The target is a DUF4810 domain-containing protein from Caulobacteraceae.

Target sequence: MIRKIASWGLVASAVLSLGACATPARFEWGGYEGALYTYVKKPDRRPGYRQTLETAIAKGRQTDRVAPGLLAELGYLYLEDGDTARAVPLFEEEMRRFPEAKPFMTNVIERAKAMTQTAEVKS

Starting antibody Fv, with heavy (H:) and light (L:) chains each numbered sequentially: VH: QVQLVQSGAEVKKPGASVKVSCKGSGYTFTDSFIHWVRQAPGQRLEWIGEIYTLFSITKYNQKFKGRVTLTVDISASTAYMELSSLRSEDTAVYYCARSEVATGNDRFDIWGQGTLVTVSS VL: DVVMTQSPLSLPVTPGEPASISCRSSQSLLDDNGDNLLNWYLQKPGQSPQLLIYGASSRASGVPDRFSGSGSGTDFTLKISRVEAEDVGVYYCMQSLELPYTFGQGTKVEIK

Here is the predicted structure of the unmutated complex.
């Protein structure tokens, strides 16, 4: 079964594009582009990608410069692991920090909740 | 119905530039890489470079670095390859090809029809 | 650059008979997961290449089961169990482990 990384990648693309409309202040990207490239080419490098996101987000929180899309990307990784409890707060933080993403992130959250309900039924 | 459609054949003089377009349809363009591959007459296929369409992340074969530029226009679902400082040995059919992000590991599952670029004085 | 070497370079066949094409790489094509990053393409006369085999042994969508791939590390084989007239063309192996991606010289399969 092909995982729907492509569908969730579209969500991240929309959020990252919204960052282009933000003020010219620098965001904390923490090597995101290089890590993303490596992960999409070599899916087994997923732990390194997650670590890059976590580190960039942590540093961005300290400086109030979290880059647009990173929280959503990390949330997506937890969702793929079946950890909706960790994923949903990250999606909610993304749309709080970037309100222009709200319609997008609302749909992502609804799909995430539906996936958890399905998994609990199949246990 | 997934397809890549390339721009038409080009005849160029040495020293000129050429820009080949590659339009994707029937799939989500931003979920892919577009690769460029050329084939000179009677020669093997030669990889030129790639672009991750979502973020315009490019990698180039060192052989072409400095002469090739890959770009995308997401709103038009179109990738472009520009090759500058053309030489007669750049005469080839130029292909674009897709690999899907979702599958990992590059496999070129859809190819454009090819664009013949002829460089002659 | 990883060098890809195919043999034979020319392969005349009789329809209905088997064909076998070898591809060797100058270094192992195994990734960290143990997957072989080796693809096979067919370029029919006057056409663009088409994907036949990925991961050394997996058939692409719509590829007939008379095509099979095998091998690991540095030595790979494409087999056609019974060649049909539509199978004529040039077969290329390609490695996708390291940039730049590289192709073999091609093996021209033709009806004799």
């Amino acid at each position: 079964m092909i995982r729907k990384i492509a569908s969730w990648g579209l969500v991240a693309s929309a959020v990252l594009s919204l960052g282009a409309c933000a003020t010219p202040a620098r965001f904390e990207w923490g090597g995101y582009e290089g890590a993303l490239y490596t992960y999409v080419k070599k899916p087994d490098r997923r732990p390194g990608y997650r670590q890059t996101l976590e580190t960039a987000i942590a540093k961005g929180r300290q400086t109030d410069r979290v880059a647009p899309g990173l929280l959503a990307e990390l949330g997506y990784l937890y969702l793929e692991d079946g950890d909706t409890a960790r994923a949903v707060p990250l999606f909610e933080e993304e749309m709080r920090r970037f309100p222009e993403a709200k319609p997008f992130m609302t749909n992502v959250i609804e799909r995430a909740k539906a996936m958890t309900q399905t998994a609990e039924v199949k246990s | 119905q997934v397809q890549l459609v390339q721009s038409g054949a080009e005849v160029k003089k040495p020293g000129a530039s050429v820009k080949v377009s590659c339009k994707g349809s029937g799939y989500t363009f931003t979920d892919s890489f577009i690769h460029w591959v050329r084939q000179a007459p009677g020669q093997r296929l030669e990889w030129i470079g790639e672009i991750y369409t979502l973020f315009s992340i490019t990698k180039y074969n060192q052989k072409f670095k400095g002469r090739v530029t890959l770009t995308v226009d997401i709103s038009a679902s179109t990738a472009y390859m520009e090759l500058s400082s053309l030489r007669s040995e750049d005469t080839a059919v130029y292909y674009c090809a897709r690999s899907e992000v979702a599958t990992g590991n590059d496999r070129f599952d859809i190819w454009g029809q090819g664009t013949l670029v002829t460089v002659s004085s | 650059d990883v060098v890809m070497t195919q043999s034979p370079l020319s392969l005349p066949v009789t329809p209905g008979e088997p064909a076998s094409i070898s591809c060797r790489s100058s270094q192992s094509l195994l990734d960290d997961n143990g997957d072989n990053l080796l693809n096979w393409y067919l370029q029919k006369p006057g056409q663009s290449p088409q994907l036949l085999i990925y991961g050394a042994s997996s058939r692409a969508s719509g590829v007939p089961d008379r095509f099979s791939g095998s091998g690991s590390g540095t030595d790979f084989t494409l087999k056609i169990s019974r060649v049909e007239a539509e199978d004529v063309g040039v077969y290329y192996c390609m490695q996708s482990l390291e940039l730049p991606y590289t192709f073999g010289q091609g093996t021209k399969v033709e009806i004799k």

All structures here were predicted, and every verdict on binding was computed from them rather than measured.

Round 1 put tyrosine in place of H:Val101 and tryptophan in place of H:Asp106, both in CDR-H3, and came out behind the starting design in the prediction. The valine had rested against target Val40, and the aspartate had formed a salt bridge with target Lys41. The variant could not be placed reliably on the target. Added bulk or the lost charge could have been responsible, and the starting design remained the baseline.

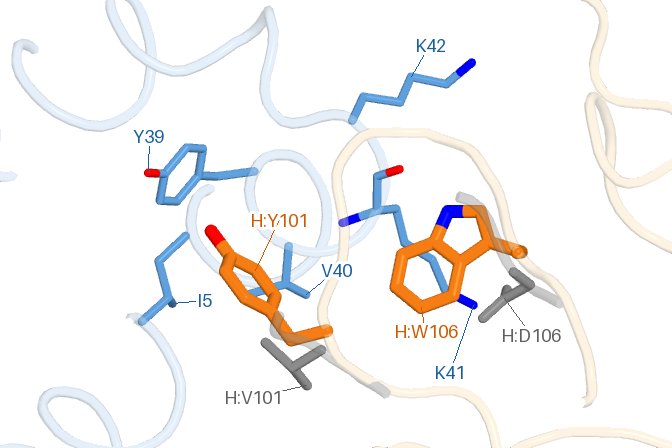
Tyrosine in place of H:Val101 and tryptophan in place of H:Asp106, overlaid on the baseline pose near target Val40 and Lys41, with old side chains gray, new ones orange and target residues blue. Throughout, dashed lines are the polar contacts of just the one model drawn; some don't hold up in repeat predictions, and the text doesn't count them.

In round 2, glutamine in place of H:Phe33 was predicted to impair binding. This CDR-H1 ring had lain against target Tyr37, Val40 and Lys41, and without it the binding pose became uncertain. A flexible polar side chain probably could not replace the broad nonpolar face that those residues shared.

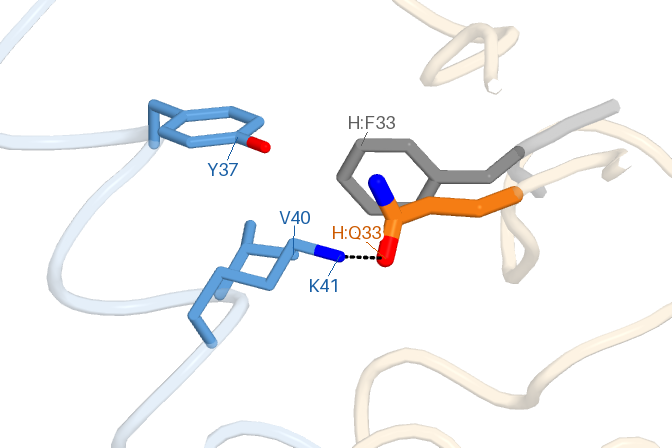
Glutamine in place of H:Phe33, beside target Tyr37, Val40 and Lys41.

Round 3 combined glutamate in place of H:Phe33 with valine in place of L:Asp32, giving a poorer predicted binder. The same ring was removed, along with a CDR-L1 carboxylate that had paired with target Arg45 while sitting near the like charge of target Asp44. No dependable pose emerged. The result fitted a need for the ring, although the lost salt bridge may have contributed.

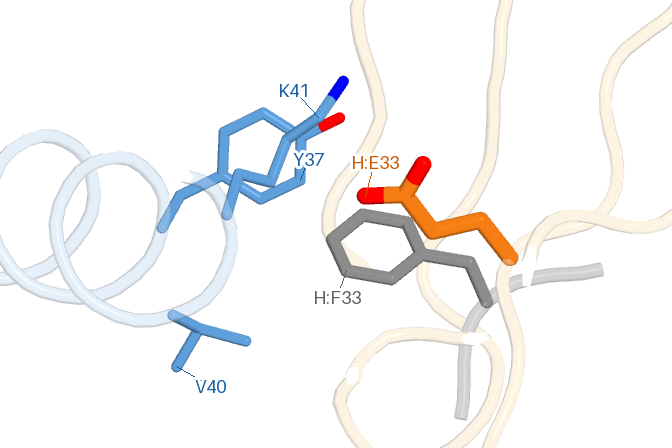
Glutamate in place of H:Phe33, with target Tyr37, Val40 and Lys41.

With arginine in place of H:Tyr52 in round 4, the modelled interface deteriorated. The CDR-H2 tyrosine had covered target Leu36 and Val40, neighbours on one face of a helix. The variant's placement was uncertain, but a charged group would plausibly suit that hydrophobic patch less well than an aromatic ring.

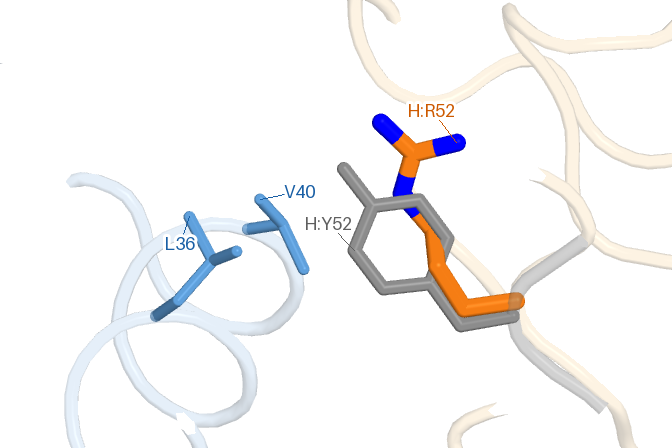
Arginine in place of H:Tyr52, overlaid on the baseline pose beside target Leu36 and Val40.

Round 5 tried glutamine in place of H:Asn105 in CDR-H3 and came out level in the prediction, leaving the baseline unchanged. The asparagine's backbone had been hydrogen-bonded to the backbone of target Lys41, whereas the glutamine kept no consistent contact. That bond apparently contributed little from this position.

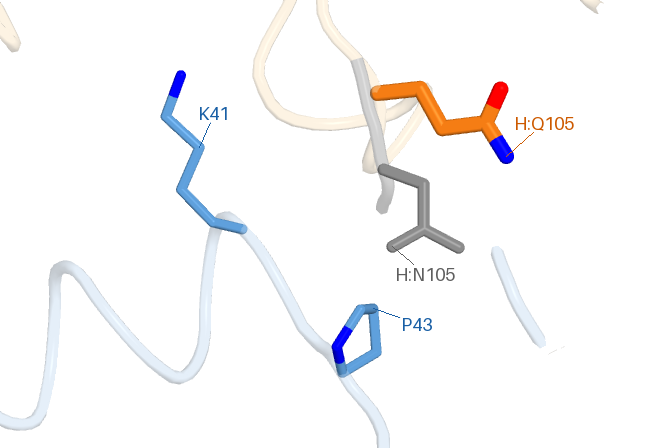
Glutamine in place of H:Asn105, near target Lys41 and Pro43.

In round 6, glycine in place of H:Ala102 was predicted to improve binding greatly, and the variant became the baseline. The CDR-H3 alanine had only grazed target Ile2 and Arg3, but the glycine made a backbone-to-backbone hydrogen bond with target Val40. Glycine lacks alanine's methyl group and allows more backbone angles, which probably let the loop settle against the end of the target helix.

Contacts shifted elsewhere too. L:Asn33 went from resting against target Asp44 to hydrogen-bonding with it, L:Asp32 was no longer close to that like charge, and H:Asn105 lost its backbone bond to target Lys41.

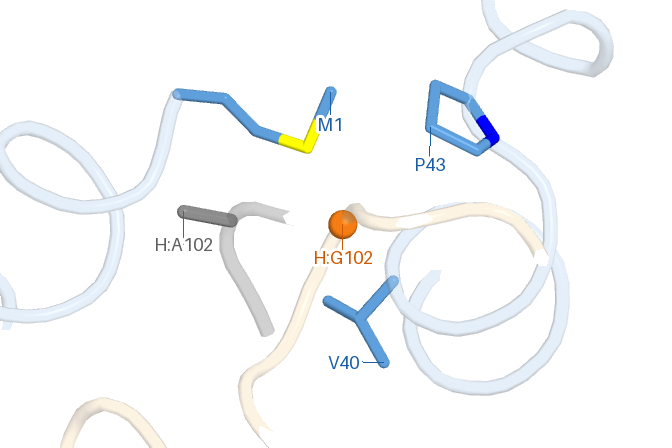
Glycine in place of H:Ala102 near target Val40 and Pro43, with the earlier binder overlaid on the variant's pose.

Round 7 put valine in place of H:Lys59 and aspartate in place of H:Gly104, and came out far behind the new baseline in the prediction. The CDR-H2 lysine had lain against target Tyr37, while the CDR-H3 glycine had only brushed target Lys41 and Pro43. The variant found no reliable pose. Valine may have been too short to reach the tyrosine, but this round alone could not separate the edits.

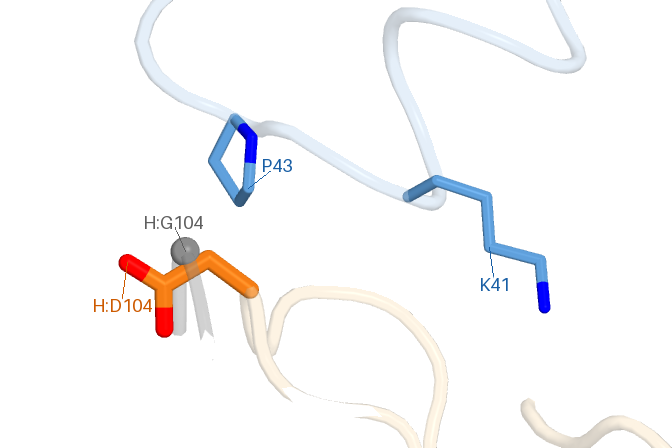
Aspartate in place of H:Gly104, near target Lys41 and Pro43.

Arginine in place of H:Asp31 and methionine in place of H:Ile34, the CDR-H1 edits of round 8, left predicted binding about the same and were not kept. The aspartate had touched target Ala6, whereas the arginine had no lasting contact, and neither residue at H:34 engaged the target consistently. Tolerance of a charge reversal suggested that H:31 was peripheral.

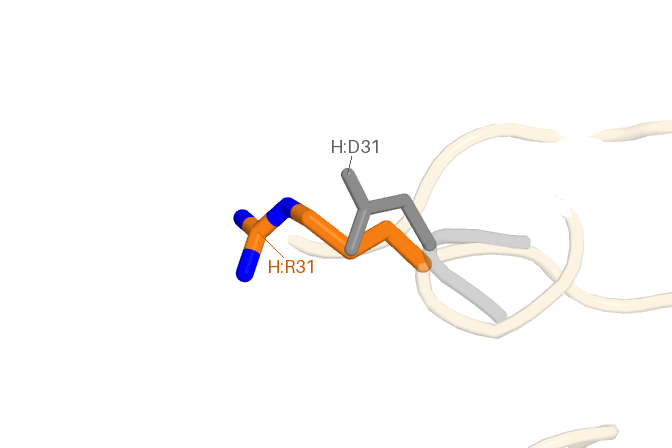
Arginine in place of H:Asp31, with the earlier binder overlaid on the variant's pose and no target residue close enough to draw.

Round 9 paired tyrosine in place of H:Asp31 with arginine in place of L:Asn33 and was predicted to destabilize the complex. The tyrosine traded the contact with target Ala6 for a glancing one with target Lys4. In CDR-L1, the arginine lay against target Asp44 without the asparagine's hydrogen bond, and no salt bridge appeared despite their opposite charges. Either edit could have caused the decline.

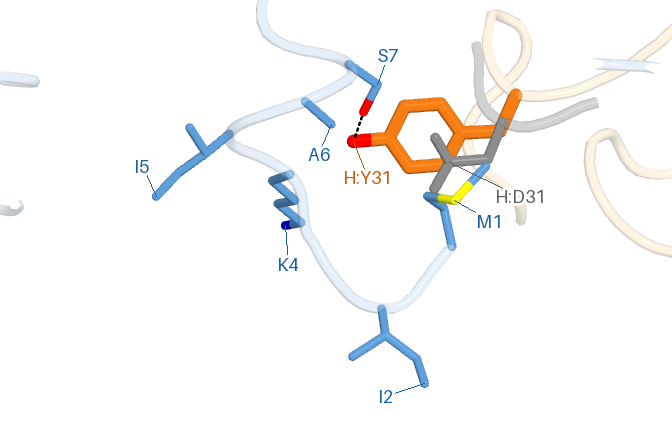
Tyrosine in place of H:Asp31, beside the target's N-terminal residues, including Lys4 and Ala6.

The modelled interface held steady in round 10, with isoleucine in place of H:Phe55 and aspartate in place of H:Gly104, so the baseline stood. In CDR-H2, isoleucine preserved the phenylalanine's contact with target Leu36. The aspartate formed a backbone hydrogen bond with target Lys41 but brought its charge near target Asp44, effects that may have cancelled. Its tolerance here pointed to the loss of H:Lys59 as the likelier problem in round 7.

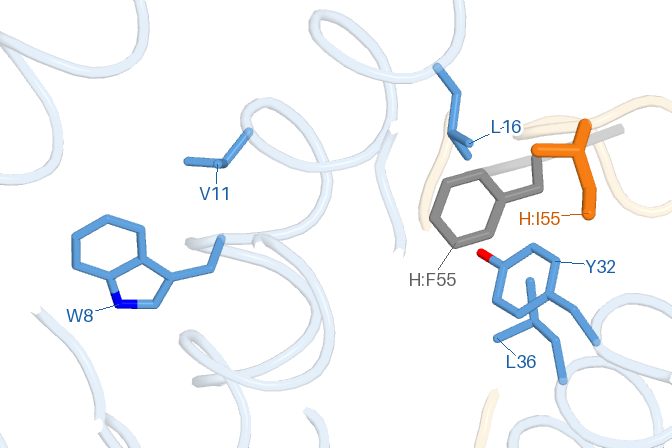
Isoleucine in place of H:Phe55, with target Leu16, Tyr32 and Leu36 among the residues drawn.

Round 11, with isoleucine in place of H:Val101 and leucine in place of H:Asp106, yielded a poorer predicted binder. Isoleucine still met target Val40 and leucine still met target Lys41, but the salt bridge to that lysine was gone. With the packing preserved, the lost charge pair was the more plausible cause, although the larger residue at H:101 could not be excluded.

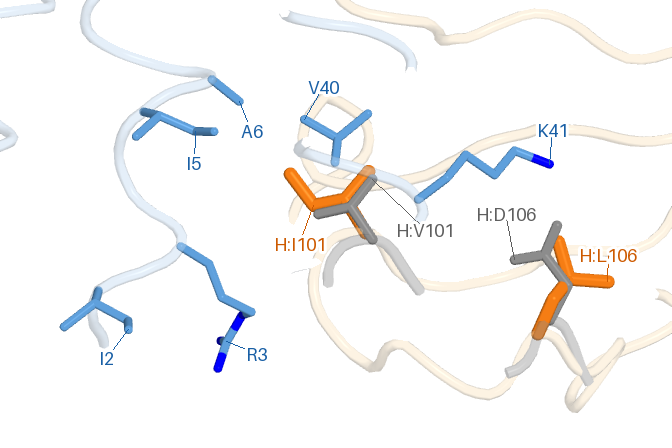
Isoleucine in place of H:Val101 and leucine in place of H:Asp106, near target Val40 and Lys41.

In round 12, glycine in place of H:Lys59 and tryptophan in place of H:Val101 were predicted to impair binding severely. The original residues had contacted target Tyr37 and Val40, respectively, and the variant had no trustworthy placement. Glycine left no side chain to support the tyrosine, while tryptophan may have crowded a space that had accommodated valine.

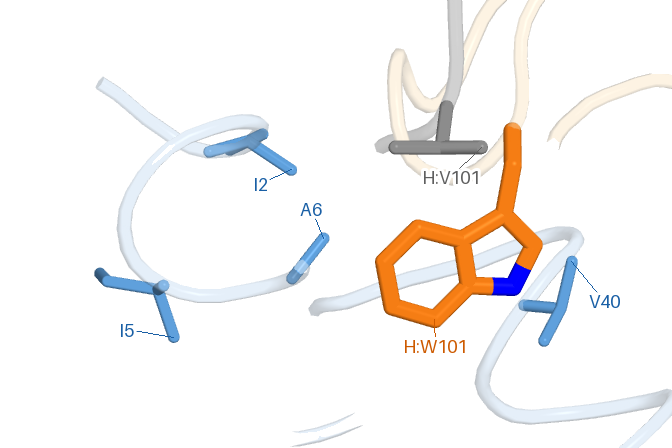
Tryptophan in place of H:Val101, with target Ile2, Ile5, Ala6 and Val40.

Round 13 introduced asparagine in place of H:Ile57 and tryptophan in place of H:Lys59, and the modelled interface deteriorated sharply. The isoleucine had sat against target Glu33 and Tyr37, and the lysine had also touched that tyrosine. The new pose was too uncertain to interpret. Making one CDR-H2 residue polar and its neighbour bulky probably disturbed their joint fit against the helix.

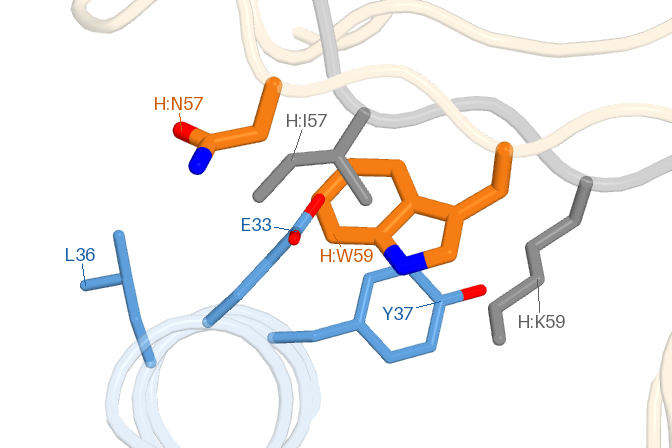
Asparagine in place of H:Ile57 and tryptophan in place of H:Lys59, beside target Glu33, Leu36 and Tyr37.

Round 14 put lysine in place of H:Phe55 and aspartate in place of L:Asn33, and came out ahead in the prediction, so both edits entered the baseline. The lysine kept the contact with target Leu36, presumably through its hydrocarbon stem. The aspartate gave up a hydrogen bond to target Asp44 and set a like charge beside it, while L:Tyr101 in CDR-L3 lost its hydrogen bond to target Lys41. These changes did not explain the gain, and neither edit could be credited alone.

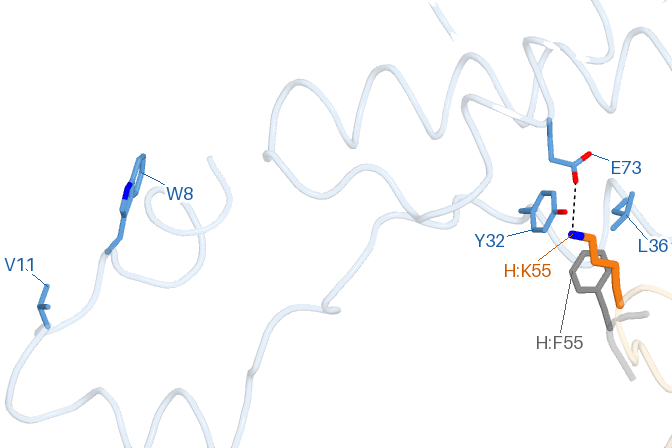
Lysine in place of H:Phe55, with target Trp8, Val11, Tyr32, Leu36 and Glu73.

Valine in place of H:Tyr52 and tyrosine in place of H:Gly104 made the round 15 variant a much poorer predicted binder. The contact at H:52 moved from target Val40 to Tyr37. In the baseline, H:Gly104 had made backbone hydrogen bonds with target Lys41 and Lys42; the new tyrosine instead lay along target Lys42, Pro43 and Asp44, hydrogen-bonding to the last. L:Tyr101 regained its bond to target Lys41, but L:Asp31 lost a salt bridge with target Lys42. The added contacts apparently could not make up for those displaced.

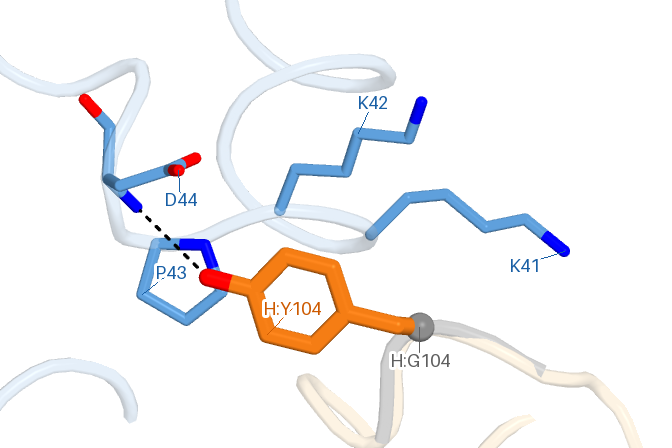
Tyrosine in place of H:Gly104 beside target Lys41 to Asp44, with the earlier binder overlaid on the variant's pose.

In round 16, phenylalanine in place of H:Ile57 and leucine in place of H:Gly104 were predicted to destabilize the complex markedly. The phenylalanine retained the isoleucine's contacts with target Glu33 and Leu36 but lost target Tyr37. The leucine lacked the glycine's backbone bonds and merely skimmed target Pro43. Either loss may have outweighed the return of the bond between L:Tyr101 and target Lys41.

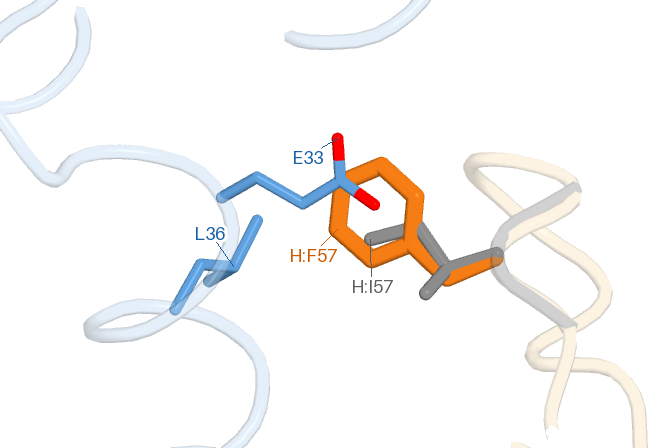
Phenylalanine in place of H:Ile57 near target Glu33 and Leu36, with the earlier binder overlaid on the variant's pose.

Round 17 tested lysine in place of H:Ile57 alone, and it came out far behind in the prediction. Close packing against target Glu33, Leu36 and Tyr37 gave way to faint contact with the glutamate and tyrosine, and H:Gly104 lost its bond to target Lys42. No salt bridge formed with the glutamate, suggesting that this position depended on isoleucine's compact nonpolar shape.

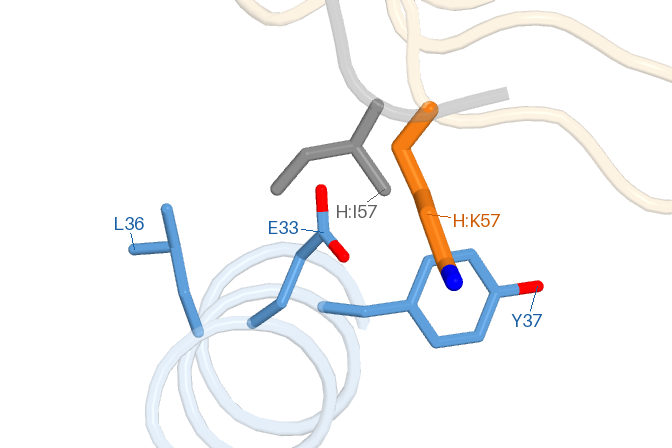
Lysine in place of H:Ile57, beside target Glu33, Leu36 and Tyr37.

The best design overall was the round 14 variant, a far better predicted binder than the start, with a confidently modelled interface. It carried glycine in place of H:Ala102, lysine in place of H:Phe55 and aspartate in place of L:Asn33.

Its sequence: VH: QVQLVQSGAEVKKPGASVKVSCKGSGYTFTDSFIHWVRQAPGQRLEWIGEIYTLKSITKYNQKFKGRVTLTVDISASTAYMELSSLRSEDTAVYYCARSEVGTGNDRFDIWGQGTLVTVSS VL: DVVMTQSPLSLPVTPGEPASISCRSSQSLLDDDGDNLLNWYLQKPGQSPQLLIYGASSRASGVPDRFSGSGSGTDFTLKISRVEAEDVGVYYCMQSLELPYTFGQGTKVEIK

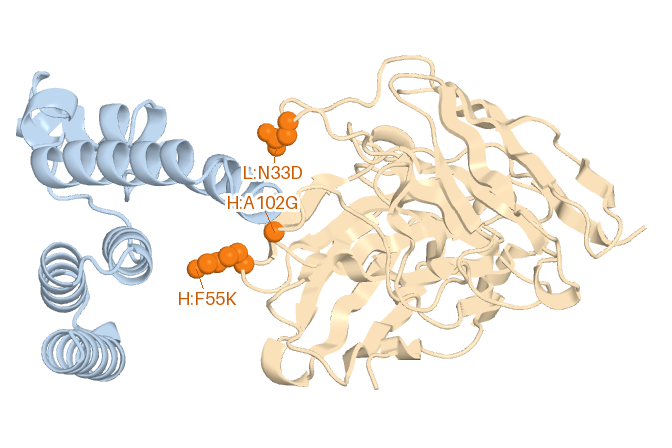
The whole final complex, with the target pale blue, the binder pale orange and the side chains that differ from the start as orange spheres.

The predictions favored a binder that covered the target's helical face from Glu33 to Lys41 and followed the loop beyond it. Against the helix, they favored aromatic rings at H:33 and H:52, isoleucine at H:57 and lysine at H:59, although that lysine was only ever replaced alongside another edit. H:55 was more permissive, reaching target Leu36 as phenylalanine, isoleucine or lysine.

Where the helix ended, they favored close backbone contact from CDR-H3. Glycine at H:102 gave the only large predicted gain, and glycine at H:104 bonded to target Lys41 and Lys42. Aspartate was tolerated at H:104 in one pairing, whereas variants with tyrosine or leucine there fell far behind. Acidic residues met the target's positive charges: H:Glu50 and H:Asp106 paired with target Lys41, L:Asp31 with target Lys42, and L:Asp32 with target Arg45. H:Glu50 also hydrogen-bonded to target Tyr37, though none of these acids was tested alone.

The predictions argued against trading the rings or H:Ile57 for charged or amide side chains and, on the evidence of paired edits, against adding bulky residues at H:101 or H:104 or removing the acid at H:106. Simply placing a positive charge near target Glu33 or Asp44 produced neither a salt bridge nor a better predicted binder.